# Shaping a minibinder against a DUF4326 domain

A loop tryptophan, with arginines nearby, marked the binding site on the target, a DUF4326 domain-containing protein from Pseudomonadota. All structures and binding effects described here were predicted by computation, and none is an experimental observation.

Target sequence: MTAPVRLQLSRRRGFDLQAHSRSLNGLAAVVVARPGRWGNPFRIGVDGDRATCVARFAARLEAQPHALDLTVLRGRNLACWCSLDGPCHADVLLARANA

Starting minibinder, 81 residues: SFEEELDEIIELAFEDPDEGTTKFANLIINASEEEFEIIEKKLLEKLEEYKSSESKKKRKQIEELLMFLKAFMKPNPEYHF

In silico complex, binder last:
Amino acid sequence: MTAPVRLQLSRRRGFDLQAHSRSLNGLAAVVVARPGRWGNPFRIGVDGDRATCVARFAARLEAQPHALDLTVLRGRNLACWCSLDGPCHADVLLARANA
Amino acid sequence: SFEEELDEIIELAFEDPDEGTTKFANLIINASEEEFEIIEKKLLEKLEEYKSSESKKKRKQIEELLMFLKAFMKPNPEYHF
């Protein structure tokens, strides 16, 4: 079985999120970007840079492990607008949901 | 049809917000500008329909879908993550 991965959302013509997700590893995708409930509540420029906001998200989830029900995310690829080259709270969600 | 699928997704969002929002995101990631206008119009009509206090939960769900629509129309990776 393949491990779930992070995906980048795209508005480019022809992009089909679920088709893209399944072509990579057979898994369906869930959007974890704001304004959804899995979005990162920490804001770049207010709460730190991107890496800091992601670290704060991770710390909050560690401190309150049951504040967010992650069972629906288990075994699914997680999509956000963040560049795949940089940090994203989706990486934190992937690790926690599939632990 | 597109509008039938949209209606089904909105009803699902009332029953199961996580699954409904997921299907809504799948619908709008590929939407044309014309389809965004159709979706926005329907959501605003629903918001007007659910003005009463008895419909507060449905109103909040419609407001959330409108926020998703705006985010997908003009994504900002520094804000929409």

That tryptophan, W81, touched binder residues I29, F72, P75 and P77. The binder's helix 2 ran from target R37 and W38 to the loop around F15, helix 4 covered target P35 and G36, and the C-terminal tail reached target N40 and H89. Each variant was compared with the baseline, the best design up to that point. Substitutions always refer to the binder.

## The faces of helices 2 and 4

The first variant combined T21I and A25V, and predicted binding was stronger. Valine kept alanine's contact with target V31 while offering more nonpolar surface, whereas position 21 had no consistent partner before or after. Binder D18 gained a hydrogen bond to target W38, and E19 a salt bridge to target R76, although contacts with target F15 were lost. Neither substitution could be credited alone, and both entered the baseline.

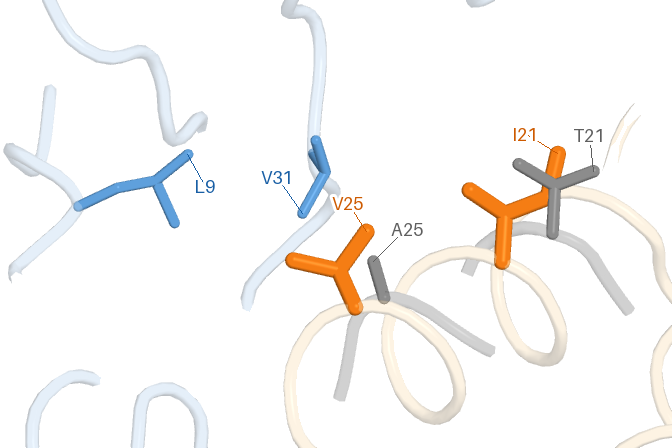
A25V and T21I are shown with target L9 and V31, with old side chains gray, new ones orange and target residues blue. Throughout, dashed lines are the polar contacts of just the one model drawn; the text goes by what most predictions agree on, which may be fewer bonds.

With F68I in helix 4, predicted affinity fell sharply. Phenylalanine had rested against target R34, P35 and G36, and with isoleucine the binder could not be placed reliably. A flat ring suits the surface of a proline and glycine, which a shorter, branched side chain probably covered poorly. F68 stayed.

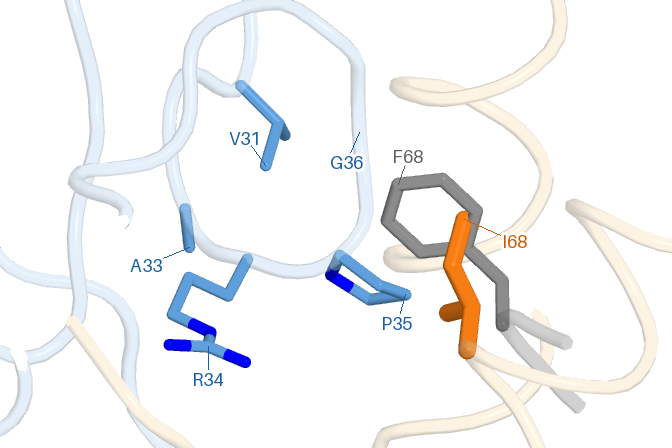
F68I is shown beside target R34, P35 and G36.

D18Y with N26K gave a poorer predicted binder and was dropped. Tyrosine touched target W38 and V72 and hydrogen-bonded to R76, but gave up aspartate's salt bridge to target R37 and hydrogen bond to W38. Lysine found no lasting partner, where asparagine had bonded to target D16 and the L17 backbone. Either loss could have contributed.

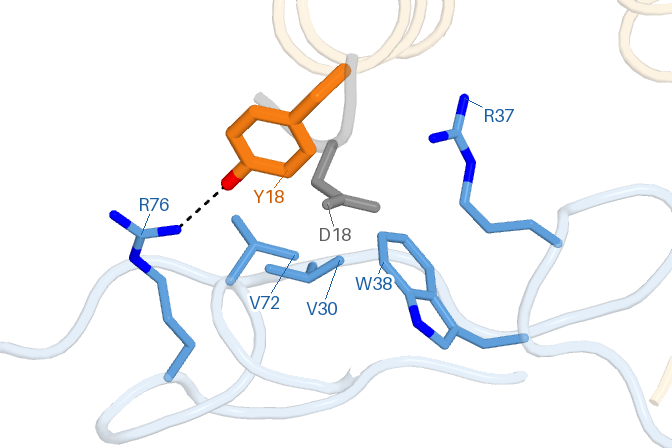
D18Y is shown among target R37, W38, V72 and R76.

E64M, in helix 4, was computed to be favorable. Glutamate had only grazed target G36 and R37, whereas methionine settled against P35 and G36. A flexible nonpolar chain plausibly extended the patch formed by binder M67 and F68 without the cost of stripping water from a charge. M64 joined the baseline.

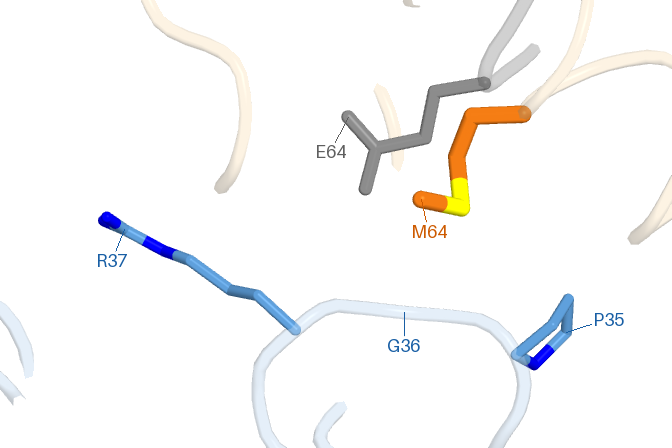
E64M is shown with target P35, G36 and R37.

## The end of helix 2 and the facing target loop

N30Y, A31S and F68D together made predicted binding much weaker. Asparagine had hydrogen-bonded to the backbone of target G14 and F15, while tyrosine merely brushed D16, L17 and Q18. Aspartate at 68 retained only the contact with target P35. The S31 backbone bonded to target R11, but the binder shifted and its D18 lost hold of target R37 and W38. The variant was discarded, with no single cause isolated.

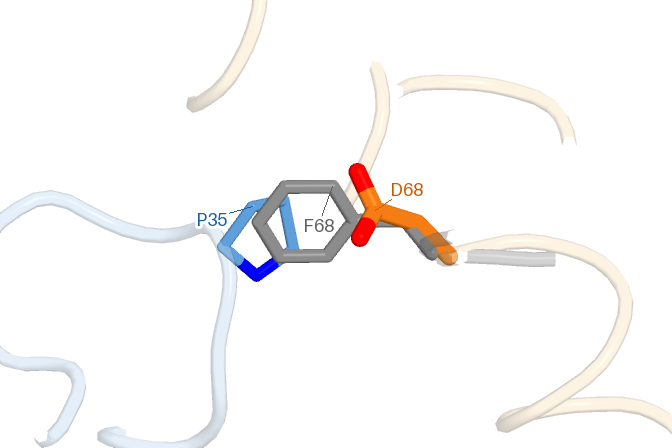
F68D is shown at target P35, with the old binder laid onto the new pose.

The pair A31E and E78D was computed to be unfavorable. Both positions had made only glancing contacts. Now the E31 backbone bonded to target R11, and D78 in the tail touched target I44 and formed a salt bridge with R50. Binder V25 and N26 lost contacts with target L9 and F15, respectively, but the contacts did not clearly explain the result. The baseline stood.

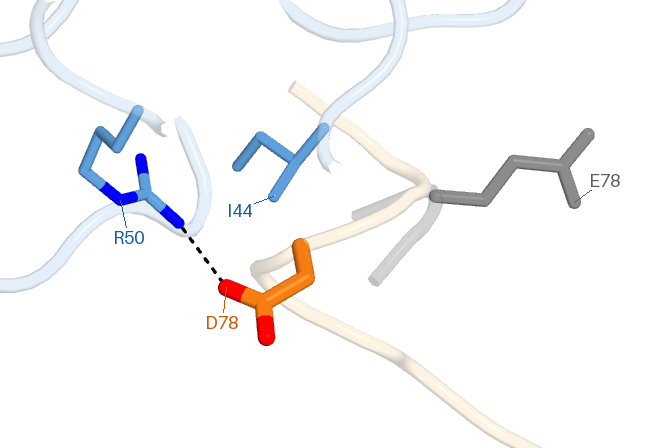
E78D is shown with target I44 and R50, with the old binder superimposed on the new pose.

N30D alone was predicted to be severely damaging. Aspartate kept the hydrogen bond to the target G14 backbone and gained contact with R13, but both it and binder N26 lost their bonds to the target F15 backbone. Asparagine's amide can donate hydrogen bonds to backbone carbonyls and a carboxylate cannot, which may explain why so small a change cost so much. N30 was retained.

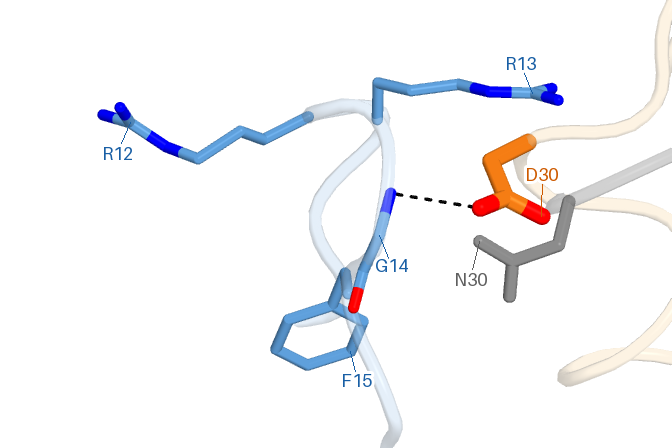
N30D is shown against target R12, R13, G14 and F15.

When N30H was paired with K74Q, predicted affinity dropped steeply. Histidine lay against target F15 and bonded to its backbone, but lacked the bond to G14. Position 74 lost a marginal contact with target R11, and binder I29 came away from target R11 and W81. Neither substitution was kept. No replacement for N30 had bridged both backbone sites, suggesting that asparagine's geometry mattered.

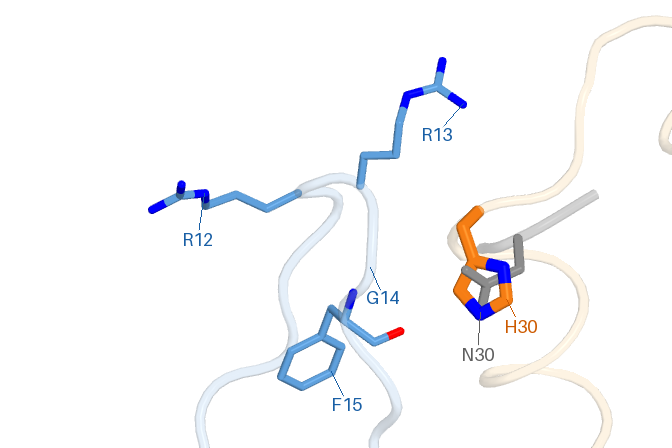
N30H is shown beside the target loop from R12 to F15.

N26W produced a far poorer predicted binder and was set aside. Asparagine had hydrogen-bonded to the backbone of target F15 and L17, whereas tryptophan leaned on target Q18. The binder moved, breaking the links from its D18 and E19 to target W38 and R76. The large ring probably could not fit where the small amide had.

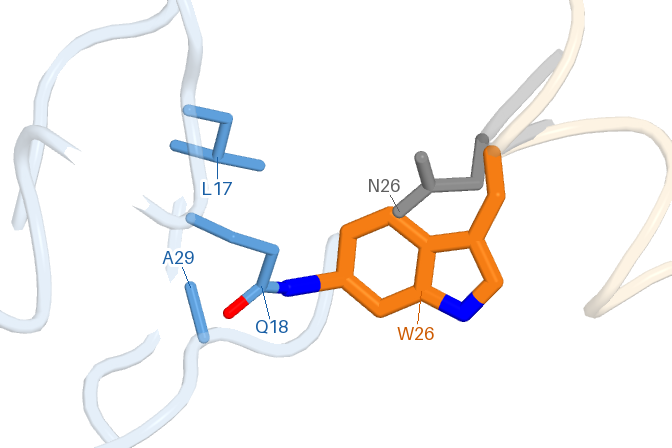
N26W is shown near target L17, Q18 and A29, with the old binder overlaid on the new pose.

## The nonpolar center

M64F and M67F together were computed to be highly unfavorable. Both methionines had contacted target P35, with M64 also reaching G36, and the variant yielded no trustworthy bound arrangement. Rigid rings may have crowded a surface to which flexible chains could adapt. Both methionines remained.

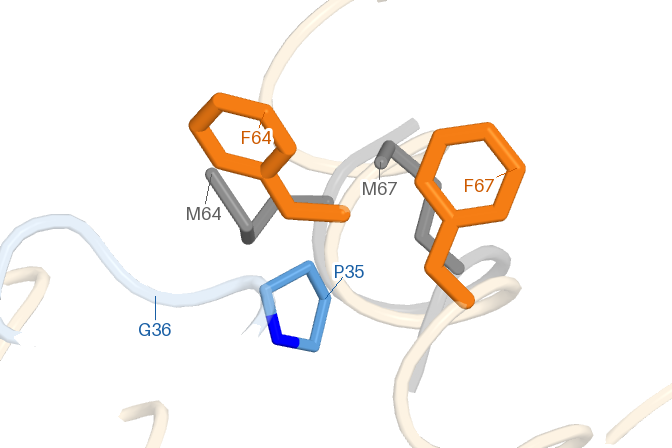
M64F and M67F are shown with target P35 and G36.

With V25Y, N26M and F68W, predicted binding was far weaker, and the baseline was unchanged. No dependable complex emerged, so the new contacts were unknown. Tyrosine may have overfilled valine's place against target L9 and V31, and tryptophan the space over target P35. Methionine also lacked the amide with which N26 had bonded to the target backbone.

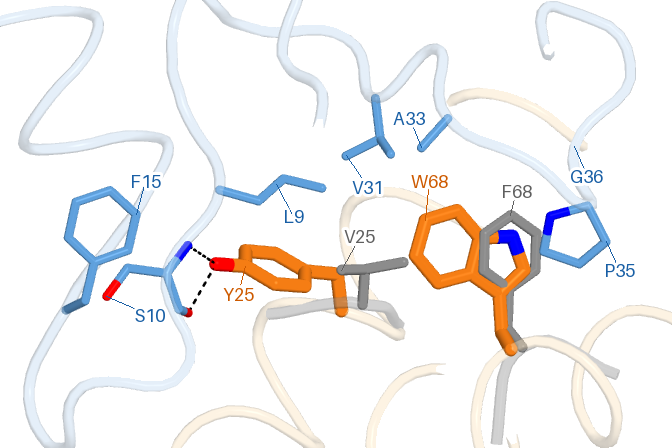
F68W and V25Y are shown among target L9, V31, P35 and G36.

A31S was next combined with F72Y, and predicted affinity rose. Tyrosine preserved the bond from its own backbone to target R11 and the packing against target W81, while adding hydrogen bonds to W81 and the R34 backbone. Serine made no persistent contact, where alanine had skimmed target R13. The tyrosine hydroxyl was thus the likelier contributor, though it was not tested alone. Both substitutions were carried forward.

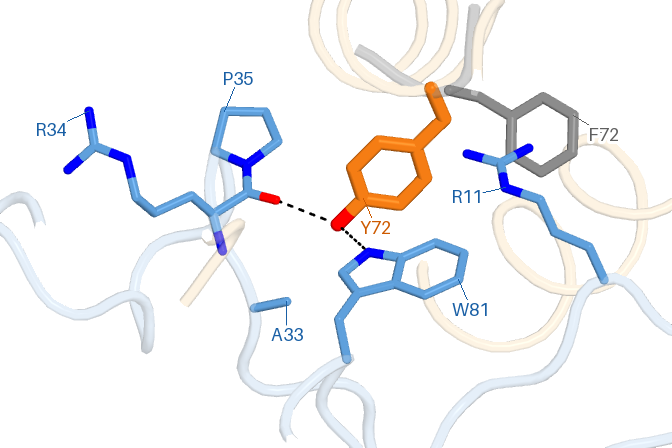
F72Y is shown with target R11, R34 and W81.

V25R with I29M, both in helix 2, was predicted to be very damaging and was not adopted. Valine had sat against target L9 and V31, and isoleucine against target W81, but the variant's position on the target was uncertain. Burying a long, charged arginine at a nonpolar contact was a plausible cause, although methionine may also have contributed.

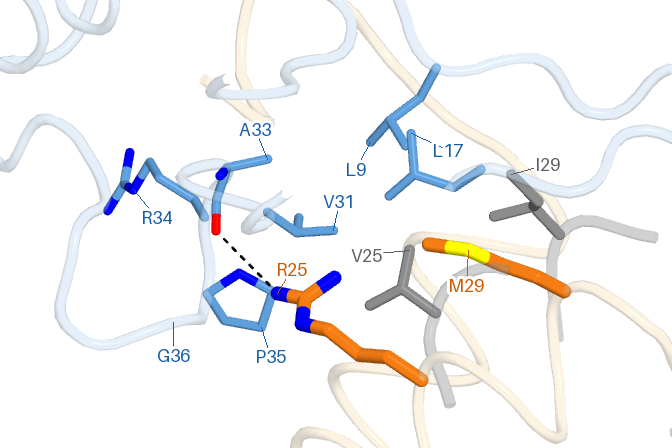
V25R and I29M are shown near target L9, L17, V31 and P35.

## The end of helix 4 and the tail

F81Q, at the binder's C-terminus, gave a better predicted binder and became the baseline. Phenylalanine had occupied a pocket that included target N40, I44, V54, C82 and H89. Glutamine kept the backbone pairing with target R34, added backbone and side-chain hydrogen bonds with N40, and nestled against C80, C82 and H89. Satisfying the pocket's polar groups apparently outweighed losing the ring.

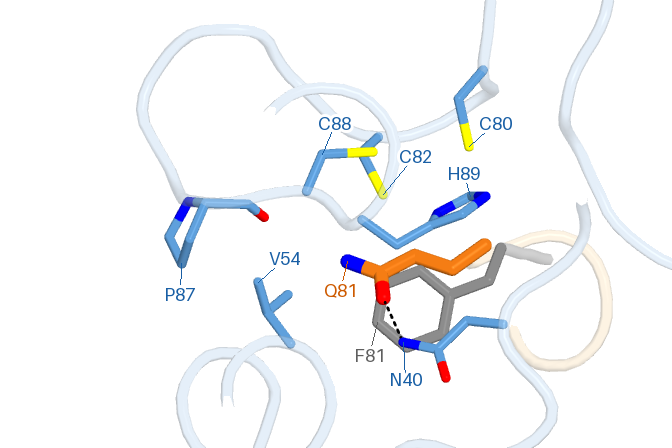
F81Q is shown among target N40, C80, C82 and H89.

A71W and K74W were predicted to be tolerated, with affinity about unchanged. Alanine at 71 had scarcely reached the target, while tryptophan lay on target R34 and P35. Position 74 had no stable contact in either form. Extra packing brought no evident net benefit, and neither substitution was kept.

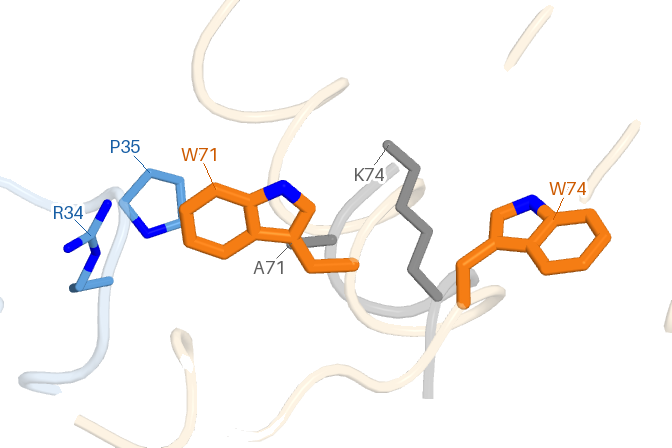
A71W and K74W are shown with target R34 and P35.

The tail substitutions E78A, Y79E and H80E made predicted binding stronger. Position 78, previously just within reach of target R43, now paired backbone to backbone with I44. Position 79 moved from target W81 to R34 and R43, and position 80 exchanged contact with target I44 for a salt bridge to R50 and packing on C82. Acidic side chains probably suited this arginine-rich surface, though individual effects were not separated. All three were kept.

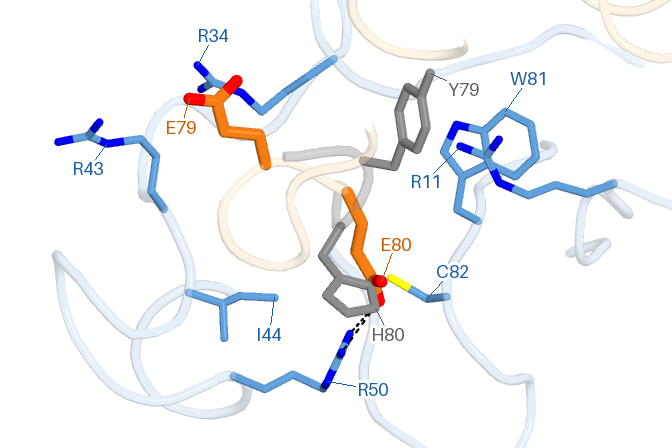
H80E and Y79E are shown with target R34, R43, R50 and C82.

## The interface as a whole

The best design carried T21I, A25V, A31S, E64M, F72Y, E78A, Y79E, H80E and F81Q, and its predicted binding was much stronger than that of the starting design, with a confidently modelled interface.

Final sequence: SFEEELDEIIELAFEDPDEGITKFVNLIINSSEEEFEIIEKKLLEKLEEYKSSESKKKRKQIEMLLMFLKAYMKPNPAEEQ

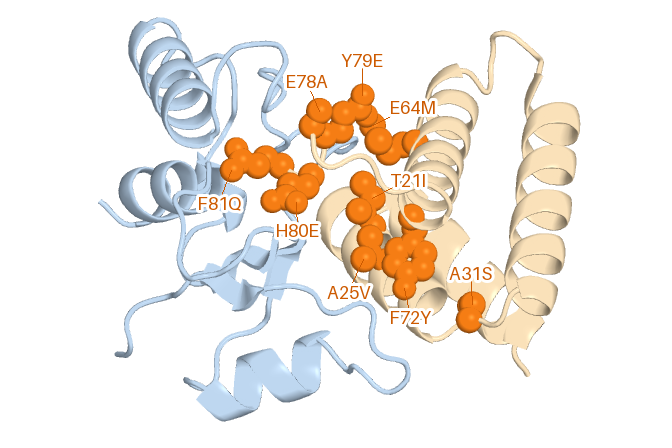
The final complex is shown with the target pale blue, the binder pale orange and side chains that differ from the start as orange spheres.

The predictions favored a closely fitted nonpolar center. Binder V25 met target L9 and V31, and binder I29 and Y72 met target W81. The target's P35 loop was best covered by phenylalanine at 68 with flexible methionines at 64 and 67.

Around that center, they favored specific polar partners: asparagines at binder positions 26 and 30 for the target backbone between G14 and L17, aspartate at 18 for target R37 and W38, glutamates at 79 and 80 near the target's arginines, and glutamine at 81 for target N40. Several of these preferences rested on combined substitutions. The predictions argued against replacing F68 or either asparagine, putting a bulky or charged residue at 25, or placing rings at both 64 and 67.